An arginine projected from a helix in the middle of the binding site, flanked by hydrophobic side chains. It belonged to the target, a bacterial winged helix-turn-helix domain-containing protein, and the binder was an antibody Fv.

Target sequence: MFKERREYMTELNPFKDNDPAIIQRLVFNLLNKGGKYSSADISIKLHISDPRGHIAKLRQKGVPILDEWCVSELGNRYKRYFIL

Starting Fv: VH: QVQLVQSGAEVKKPGASVKVSCKASGYTFTDYLINWVRQAPGQGLEWMGWIVPKNGETNYAQKVQGRVTMTADTSTSTAYMDLRSLRSDDTAVYYCARGFYHDGLIIFGYMDVWGQGTTVTVSS VL: DIVMTQTPLSLSVTPGQPASISCKSSQSLLVEDLFDDLYWYLQKPGQPPQLLIYEGSYRFSGVPDRFSGSGSGTDFTLKISRVEAEDVGIYYCMQGVNNTGTFGQGTKVEIK

A model of the two together, with the target as the first chain:
């Protein structure tokens, strides 16, 4: 094991946010199963901090991720993301 | 710190069985899968299979299908690999390695943590 | 079954010089037309293997930037821009398509 890698392993890496390609695969897998998810829904479900950057990367790769505006119970607008 | 600690070396005769243990610590055992990989002396790596501890799902390499059983005890955070009908060419170092699993998505080739290895010697 | 072929099987490198290892698969490793299911491992003498590169080109956490992976589909390359003494060992590519795994034969890297 490399010295720098050993130091990372001893600090515990509990966040999937450190592995961007894996996170993008998680986001793709969730959306590709169907359903519509806000960024907050995705963050909670996948335990990641901000899925919108990963959604942008998937769109750059040609994944047809759509969005739509929704209204919360408190009247606030937000987006949900989905793949048909 | 994330660790996989394996059971000690084994010496077996042909026809016997061996059961190697792999105890996980430092992470939630049911959030990942466990691979088993072996290496015969002077040879390359050979993937044997994986188990998903959360639900008991397994997948085995064709070469060992029918002779191997992989299990997991979630109460002790321990995975097991049981290899039966041992032959001399089963002599190897056996590794467990953690693989990625999340909500049905399996990326088992992402093996970020490895056990120290368990030497199994099969000799007449 | 997917066959993984590494070339060369052995390299002897002067310290500070580059090294390049090829891995070719008998079938495309591209999953969902998006993700290459190809991994690179280093096994240093007397140690378990360690992950270097995942999904063809992404460096695992803590891996020095002198290591780079490239390629897609069936043809993959691992490059070490300047080989150091700690890089000695056997390098393996590995595929994980269809929930079954196959390692390449390994490439032994030594210092001259």

All structures and outcomes here were computed from predictions of the interface, not measured. H: and L: mark the antibody's heavy and light chains, each numbered sequentially; unprefixed residues are the target's.

At the start, Arg25 formed salt bridges with L:Asp37 and L:Glu55. CDR-H3 covered Ile22 and Leu26, while CDR-L1 lay against Phe28.

## Mutant 1

H:K54S + L:F35Y was a poorer predicted binder than its parent, the starting design. L:Phe35 had packed against Arg25 and Phe28, whereas H:Lys54 had no steady contact. The added hydroxyl may have fitted badly, but no reliable pose emerged to show this.

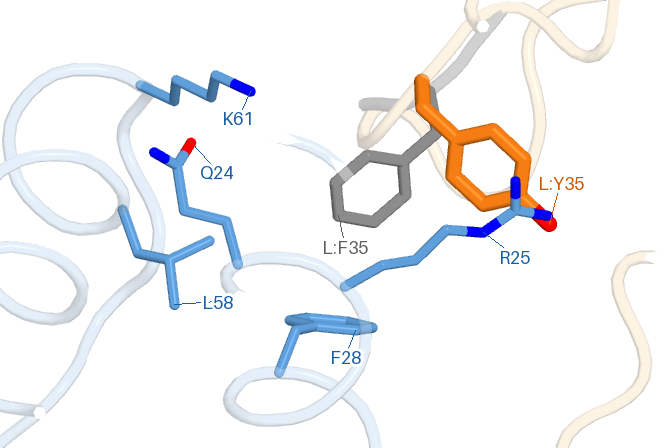
L:F35Y overlaid on the parent's pose near Arg25 and Phe28, with the old side chain gray, the new orange and target residues blue. In every panel, a dashed line is a polar contact in that particular model; the text follows the consensus of the predictions, so the two can differ.

## Mutant 2

Predicted affinity fell with L:Y58R + L:S61D, both in CDR-L2. L:Arg58 kept the tyrosine's contact with Ala21 but approached Lys61, suggesting charge repulsion, and L:Glu55 lost its bridge to Arg25. L:Asp61 found no steady partner.

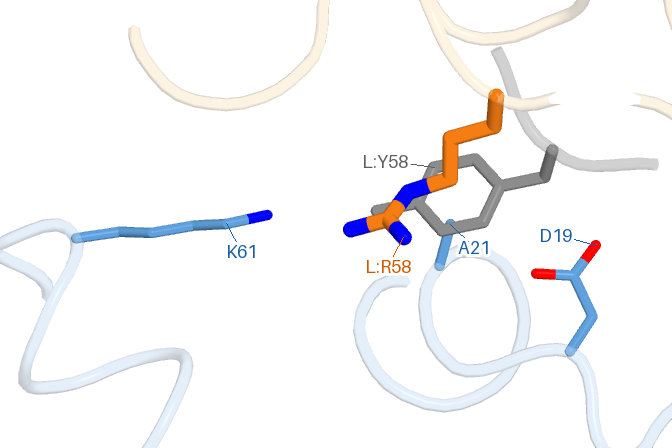
L:Y58R with Asp19, Ala21 and Lys61.

## Mutant 3

H:I107K + L:D37L was predicted to bind far more weakly. H:Ile107 had packed against Ile22 and Arg25, and L:Asp37 had paired with that arginine. The new pose was uncertain, but removing an acid while adding a positive charge beside Arg25 was plausibly unfavorable.

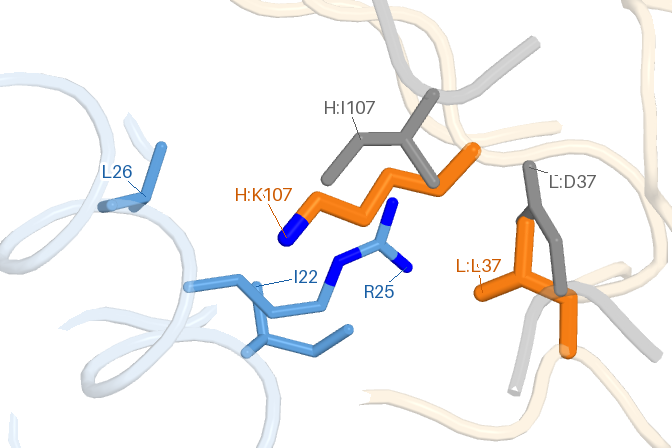
H:I107K + L:D37L with Ile22, Arg25 and Leu26.

## Mutant 4

L:L34M + L:F60W underperformed in silico. In CDR-L1, methionine retained the leucine's contacts with Phe28 and Val63 but not Lys61, so the branched side chain may have fitted better. Neither aromatic residue at L:60 engaged the target.

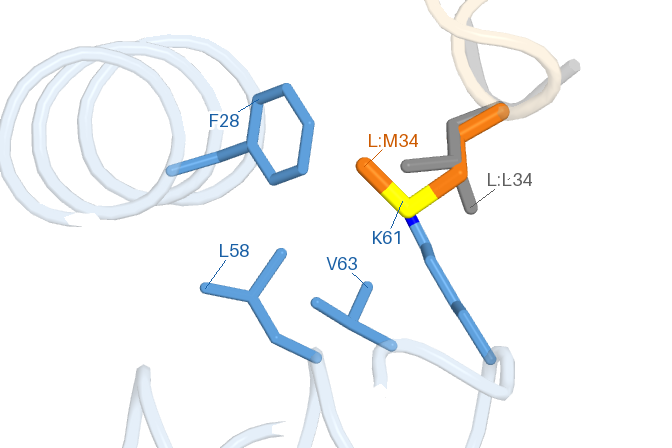
L:L34M among Phe28, Leu58, Lys61 and Val63.

## Mutant 5

L:E55L + L:S61T lowered predicted affinity. L:Leu55 packed against Ala21 and Arg25 but could not replace the glutamate's salt bridge, and the L:Asp37 bridge vanished too. L:Thr61 only grazed Asn18. Leaving Arg25 without either countercharge was the likely cost.

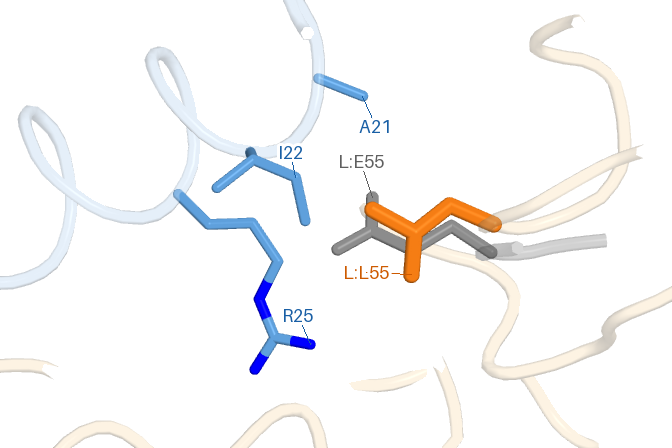
L:E55L beside Ala21, Ile22 and Arg25.

## Mutant 6

H:Y32Q + H:F108L was a better predicted binder and became the parent. Neither position, in CDR-H1 and CDR-H3 respectively, had a steady target contact before or after. L:Phe35 gained packing against Gln24, but the contacts did not clearly explain the improvement.

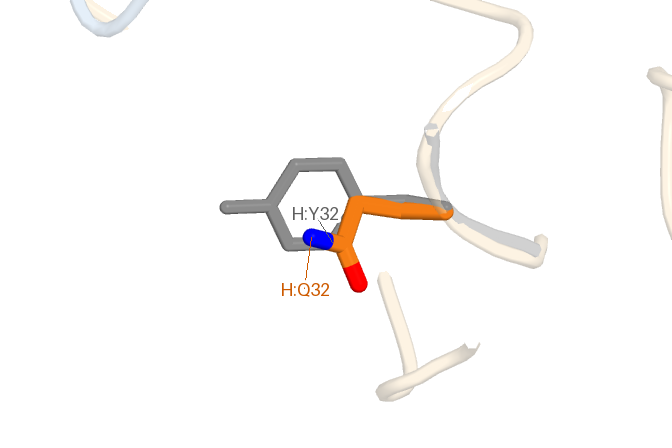
H:Y32Q, with no target residue near enough to draw.

## Mutant 7

With H:Y110H + L:D37W, predicted affinity fell sharply. Histidine kept the tyrosine's packing against Ile22 but lost its hydrogen bond to Asp19, while tryptophan replaced a salt bridge to Arg25 with packing. The pose shifted, and either polar loss could have mattered.

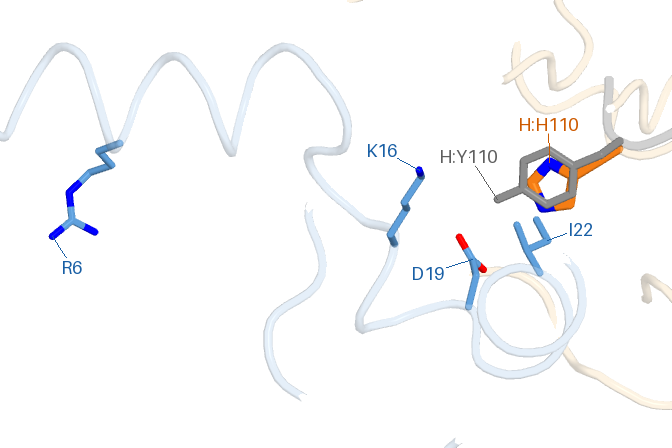
H:Y110H near Lys16, Asp19 and Ile22.

## Mutant 8

H:D31N + L:Y39S was predicted to bind more weakly. H:Asn31 gained a marginal contact with Glu11, and L:Ser39 lost the tyrosine's light touch on Arg25. The pose moved and H:Leu105 left Leu26, suggesting an indirect effect.

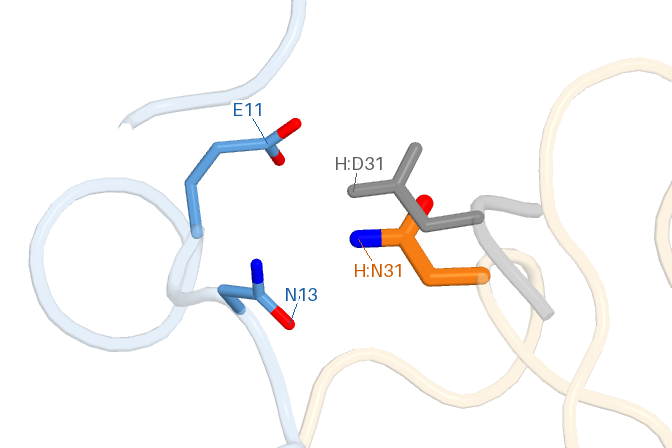
H:D31N near Glu11 and Asn13.

## Mutant 9

H:D31G + H:D103R was a much poorer predicted binder. H:Asp103 had held Lys33 through a salt bridge and a backbone hydrogen bond. In a shifted pose, the arginine instead reached Tyr8, Glu11 and the Lys45 backbone, near that lysine's positive charge. Charge reversal probably suited this lysine-bearing edge badly; H:Gly31 made no steady contact.

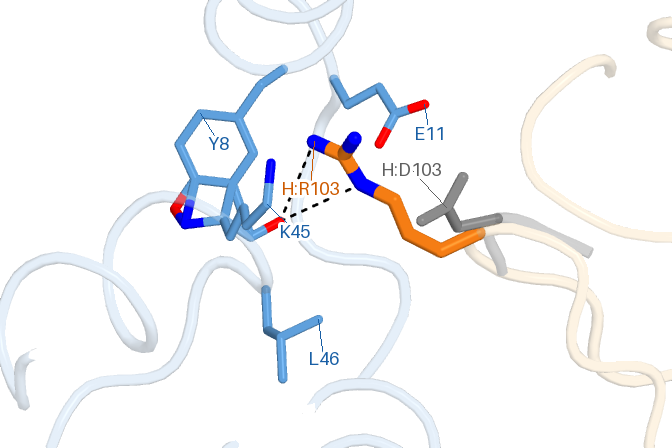
H:D103R near Tyr8, Glu11 and Lys45, with the parent overlaid on the new pose.

## Mutant 10

H:L105Q + H:I107V underperformed the parent in silico. Glutamine hydrogen-bonded to Asn29 but gave up the leucine's contact with Arg25, and the shorter valine lost Ile22. As the pose shifted, H:Asp103 also let go of Lys33. These losses apparently outweighed the new bond.

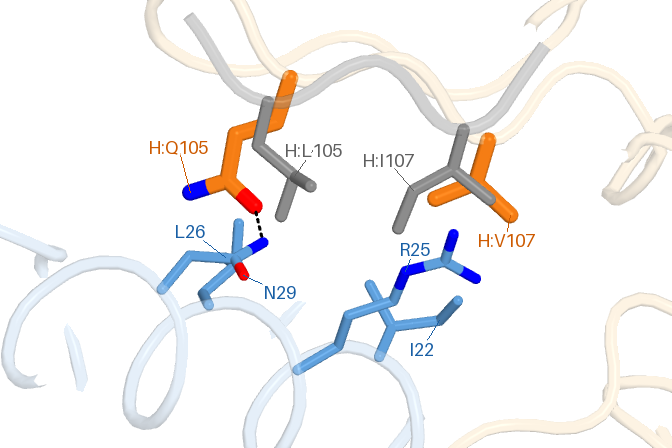
H:L105Q + H:I107V with Ile22, Arg25, Leu26 and Asn29.

## Mutant 11

Predicted affinity dropped with L:F35N + L:D37Y. Both new residues hydrogen-bonded to Arg25, but the aspartate's salt bridge and the phenylalanine's packing against Gln24, Arg25 and Phe28 were gone. In the altered pose, L:Leu34 left Lys61 and Val63. Hydrogen bonds seemed insufficient compensation.

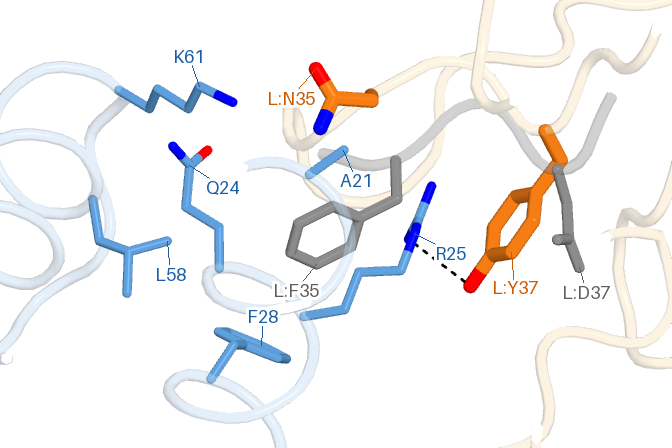
L:F35N + L:D37Y beside Gln24, Arg25 and Phe28.

## Mutant 12

H:T28Y + L:D37W was a poorer predicted binder. H:Tyr28 packed against Met9, whereas the threonine had only brushed Glu11. Tryptophan again lay against Arg25 without balancing its charge, a likely cost, and H:Ile107 lost Ile22.

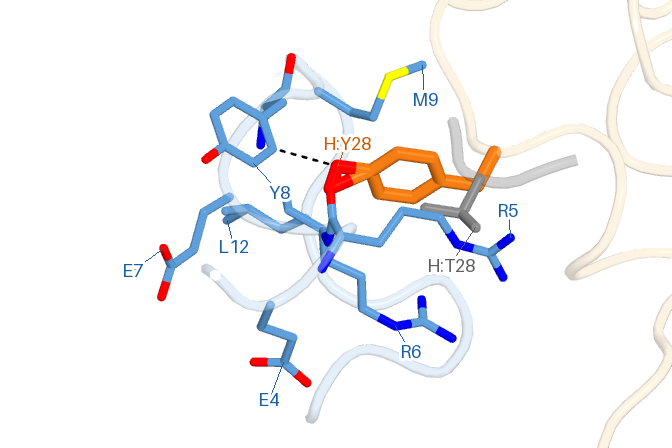
H:T28Y near Tyr8, Met9 and Leu12.

## Mutant 13

L:Y54W + L:Y58G greatly underperformed in silico. At framework position L:54, tryptophan preserved the contacts with Asp19 and Ile22 and added Ala21. Glycine removed the ring that had covered Pro20 and Ala21, making it the likelier cause, though it was not tested alone.

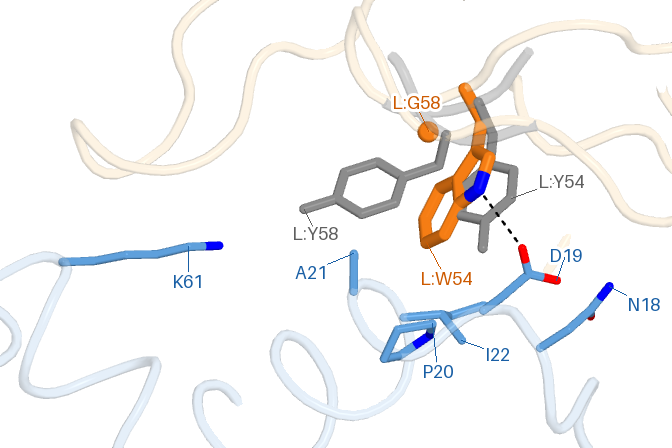
L:Y54W + L:Y58G with Asp19, Pro20, Ala21 and Ile22.

## Mutant 14

H:F100L + H:L105T was predicted to bind far more tightly and became the parent. H:Leu100 kept Phe15 and Ile22 while exchanging Leu26 for Pro14. H:Thr105 left Arg25, stayed against Leu26 and hydrogen-bonded to Asn29.

The pose shifted: H:His102 reached Leu46 and the Lys45 backbone, and the H:Tyr110 hydrogen bond moved from Asp19 to the Pro14 backbone. The two smaller side chains may together have let CDR-H3 settle more favorably.

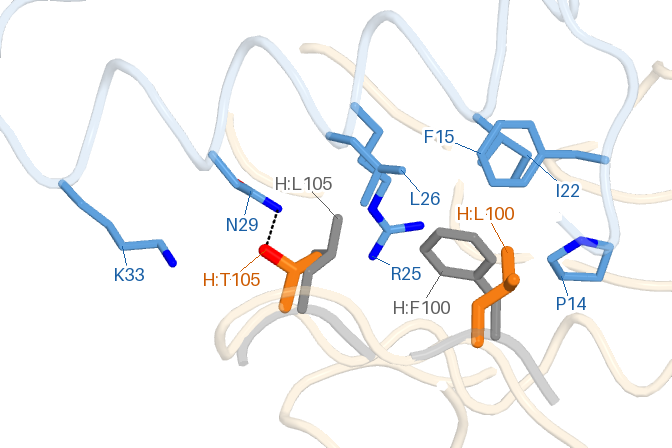
H:F100L + H:L105T with Pro14, Phe15, Ile22, Leu26 and Asn29.

## Mutant 15

Predicted affinity fell steeply with H:I107W + H:Y110F. H:Ile107 had touched Arg25, and H:Tyr110 had engaged Pro14 and Ile22. Crowding by tryptophan or loss of the tyrosine hydroxyl might have contributed, but the mutant gave no dependable pose.

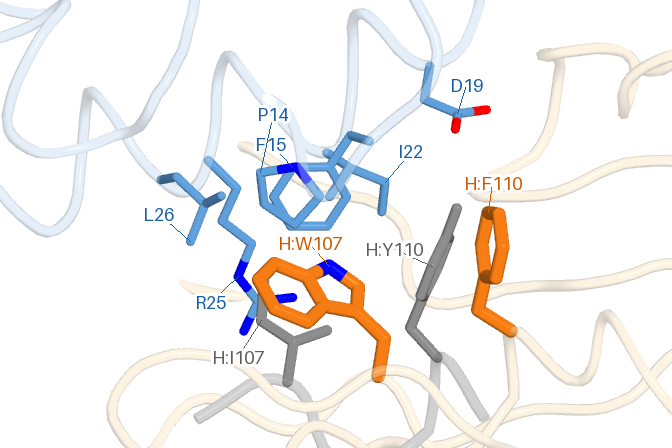
H:I107W + H:Y110F with Pro14, Ile22 and Arg25.

## Mutant 16

H:H102V + L:S61D outperformed the parent in silico and replaced it. Valine kept the hydrophobic contacts with Leu26 and Leu46 but lost the histidine's hold on Lys45; H:Tyr110 also lost its hydrogen bond to Pro14. L:Asp61 formed a salt bridge with Lys16, which serine had only skimmed. It had made no such bridge in mutant 2, so any benefit probably depended on the intervening changes.

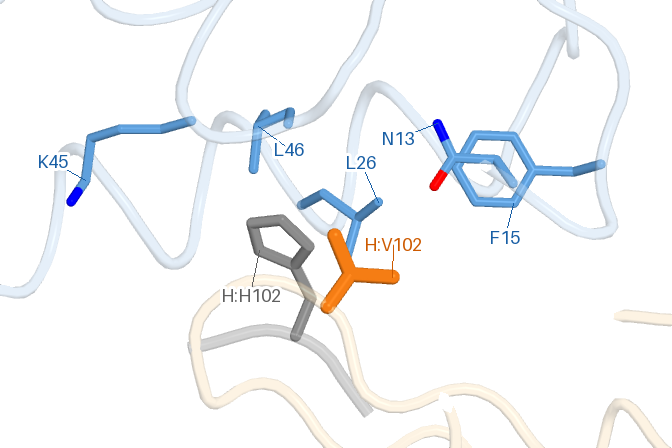
H:H102V near Leu26, Lys45 and Leu46.

## Mutant 17

L:F35M + L:Y58L was a far poorer predicted binder. Methionine retained Arg25 but lost Gln24 and Phe28, while leucine lost Pro20 and scarcely reached Ala21. A bridge between H:Arg98 and Glu11 also disappeared. Aliphatic side chains apparently could not cover what the two rings had.

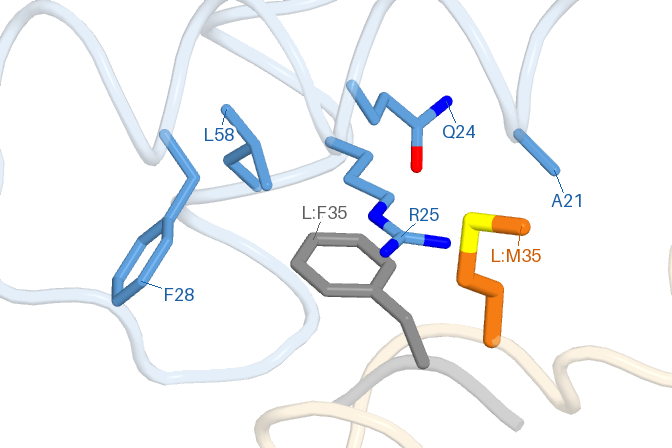
L:F35M beside Gln24, Arg25 and Phe28.

## The final design

Mutant 16 was the best overall and a far better predicted binder than the start. It carried H:Y32Q + H:F100L + H:H102V + H:L105T + H:F108L + L:S61D.

Final Fv: VH: QVQLVQSGAEVKKPGASVKVSCKASGYTFTDQLINWVRQAPGQGLEWMGWIVPKNGETNYAQKVQGRVTMTADTSTSTAYMDLRSLRSDDTAVYYCARGLYVDGTIILGYMDVWGQGTTVTVSS VL: DIVMTQTPLSLSVTPGQPASISCKSSQSLLVEDLFDDLYWYLQKPGQPPQLLIYEGSYRFDGVPDRFSGSGSGTDFTLKISRVEAEDVGIYYCMQGVNNTGTFGQGTKVEIK

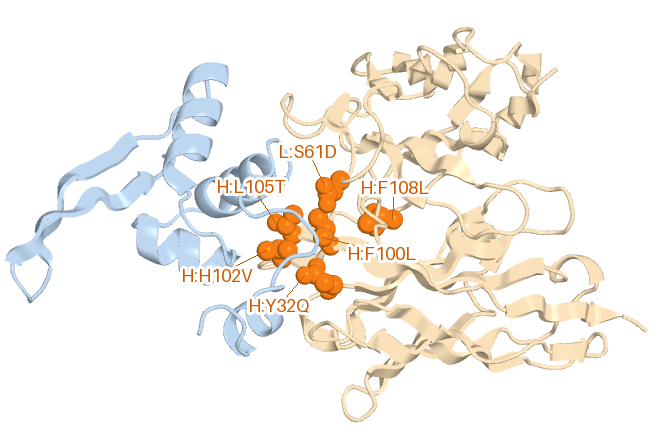
The final complex, with the target pale blue, the binder pale orange and side chains changed from the start as orange spheres.

## What the predictions favored

Because mutations came in pairs, preferences at single positions remained inferences. The predictions favored two acids, L:Asp37 and L:Glu55, around Arg25, with H:Ile107 packed alongside. They also favored L:Leu34 and L:Phe35 against Phe28, L:Tyr58 over Pro20 and Ala21, and H:Tyr110 against Pro14 and Ile22.

Elsewhere in CDR-H3, compact side chains did best: H:Leu100 and H:Val102 on the hydrophobic surface, and H:Thr105 hydrogen-bonded to Asn29. At the edges, H:Asp103 and L:Asp61 met target lysines.

The changes to avoid, by these predictions, were neutral replacements for the acids at Arg25, positive charges near the target's basic residues, loss of the rings at L:35 and L:58, and substitution of H:Ile107 or H:Tyr110, where even conservative mutations appeared only in poorer predicted binders.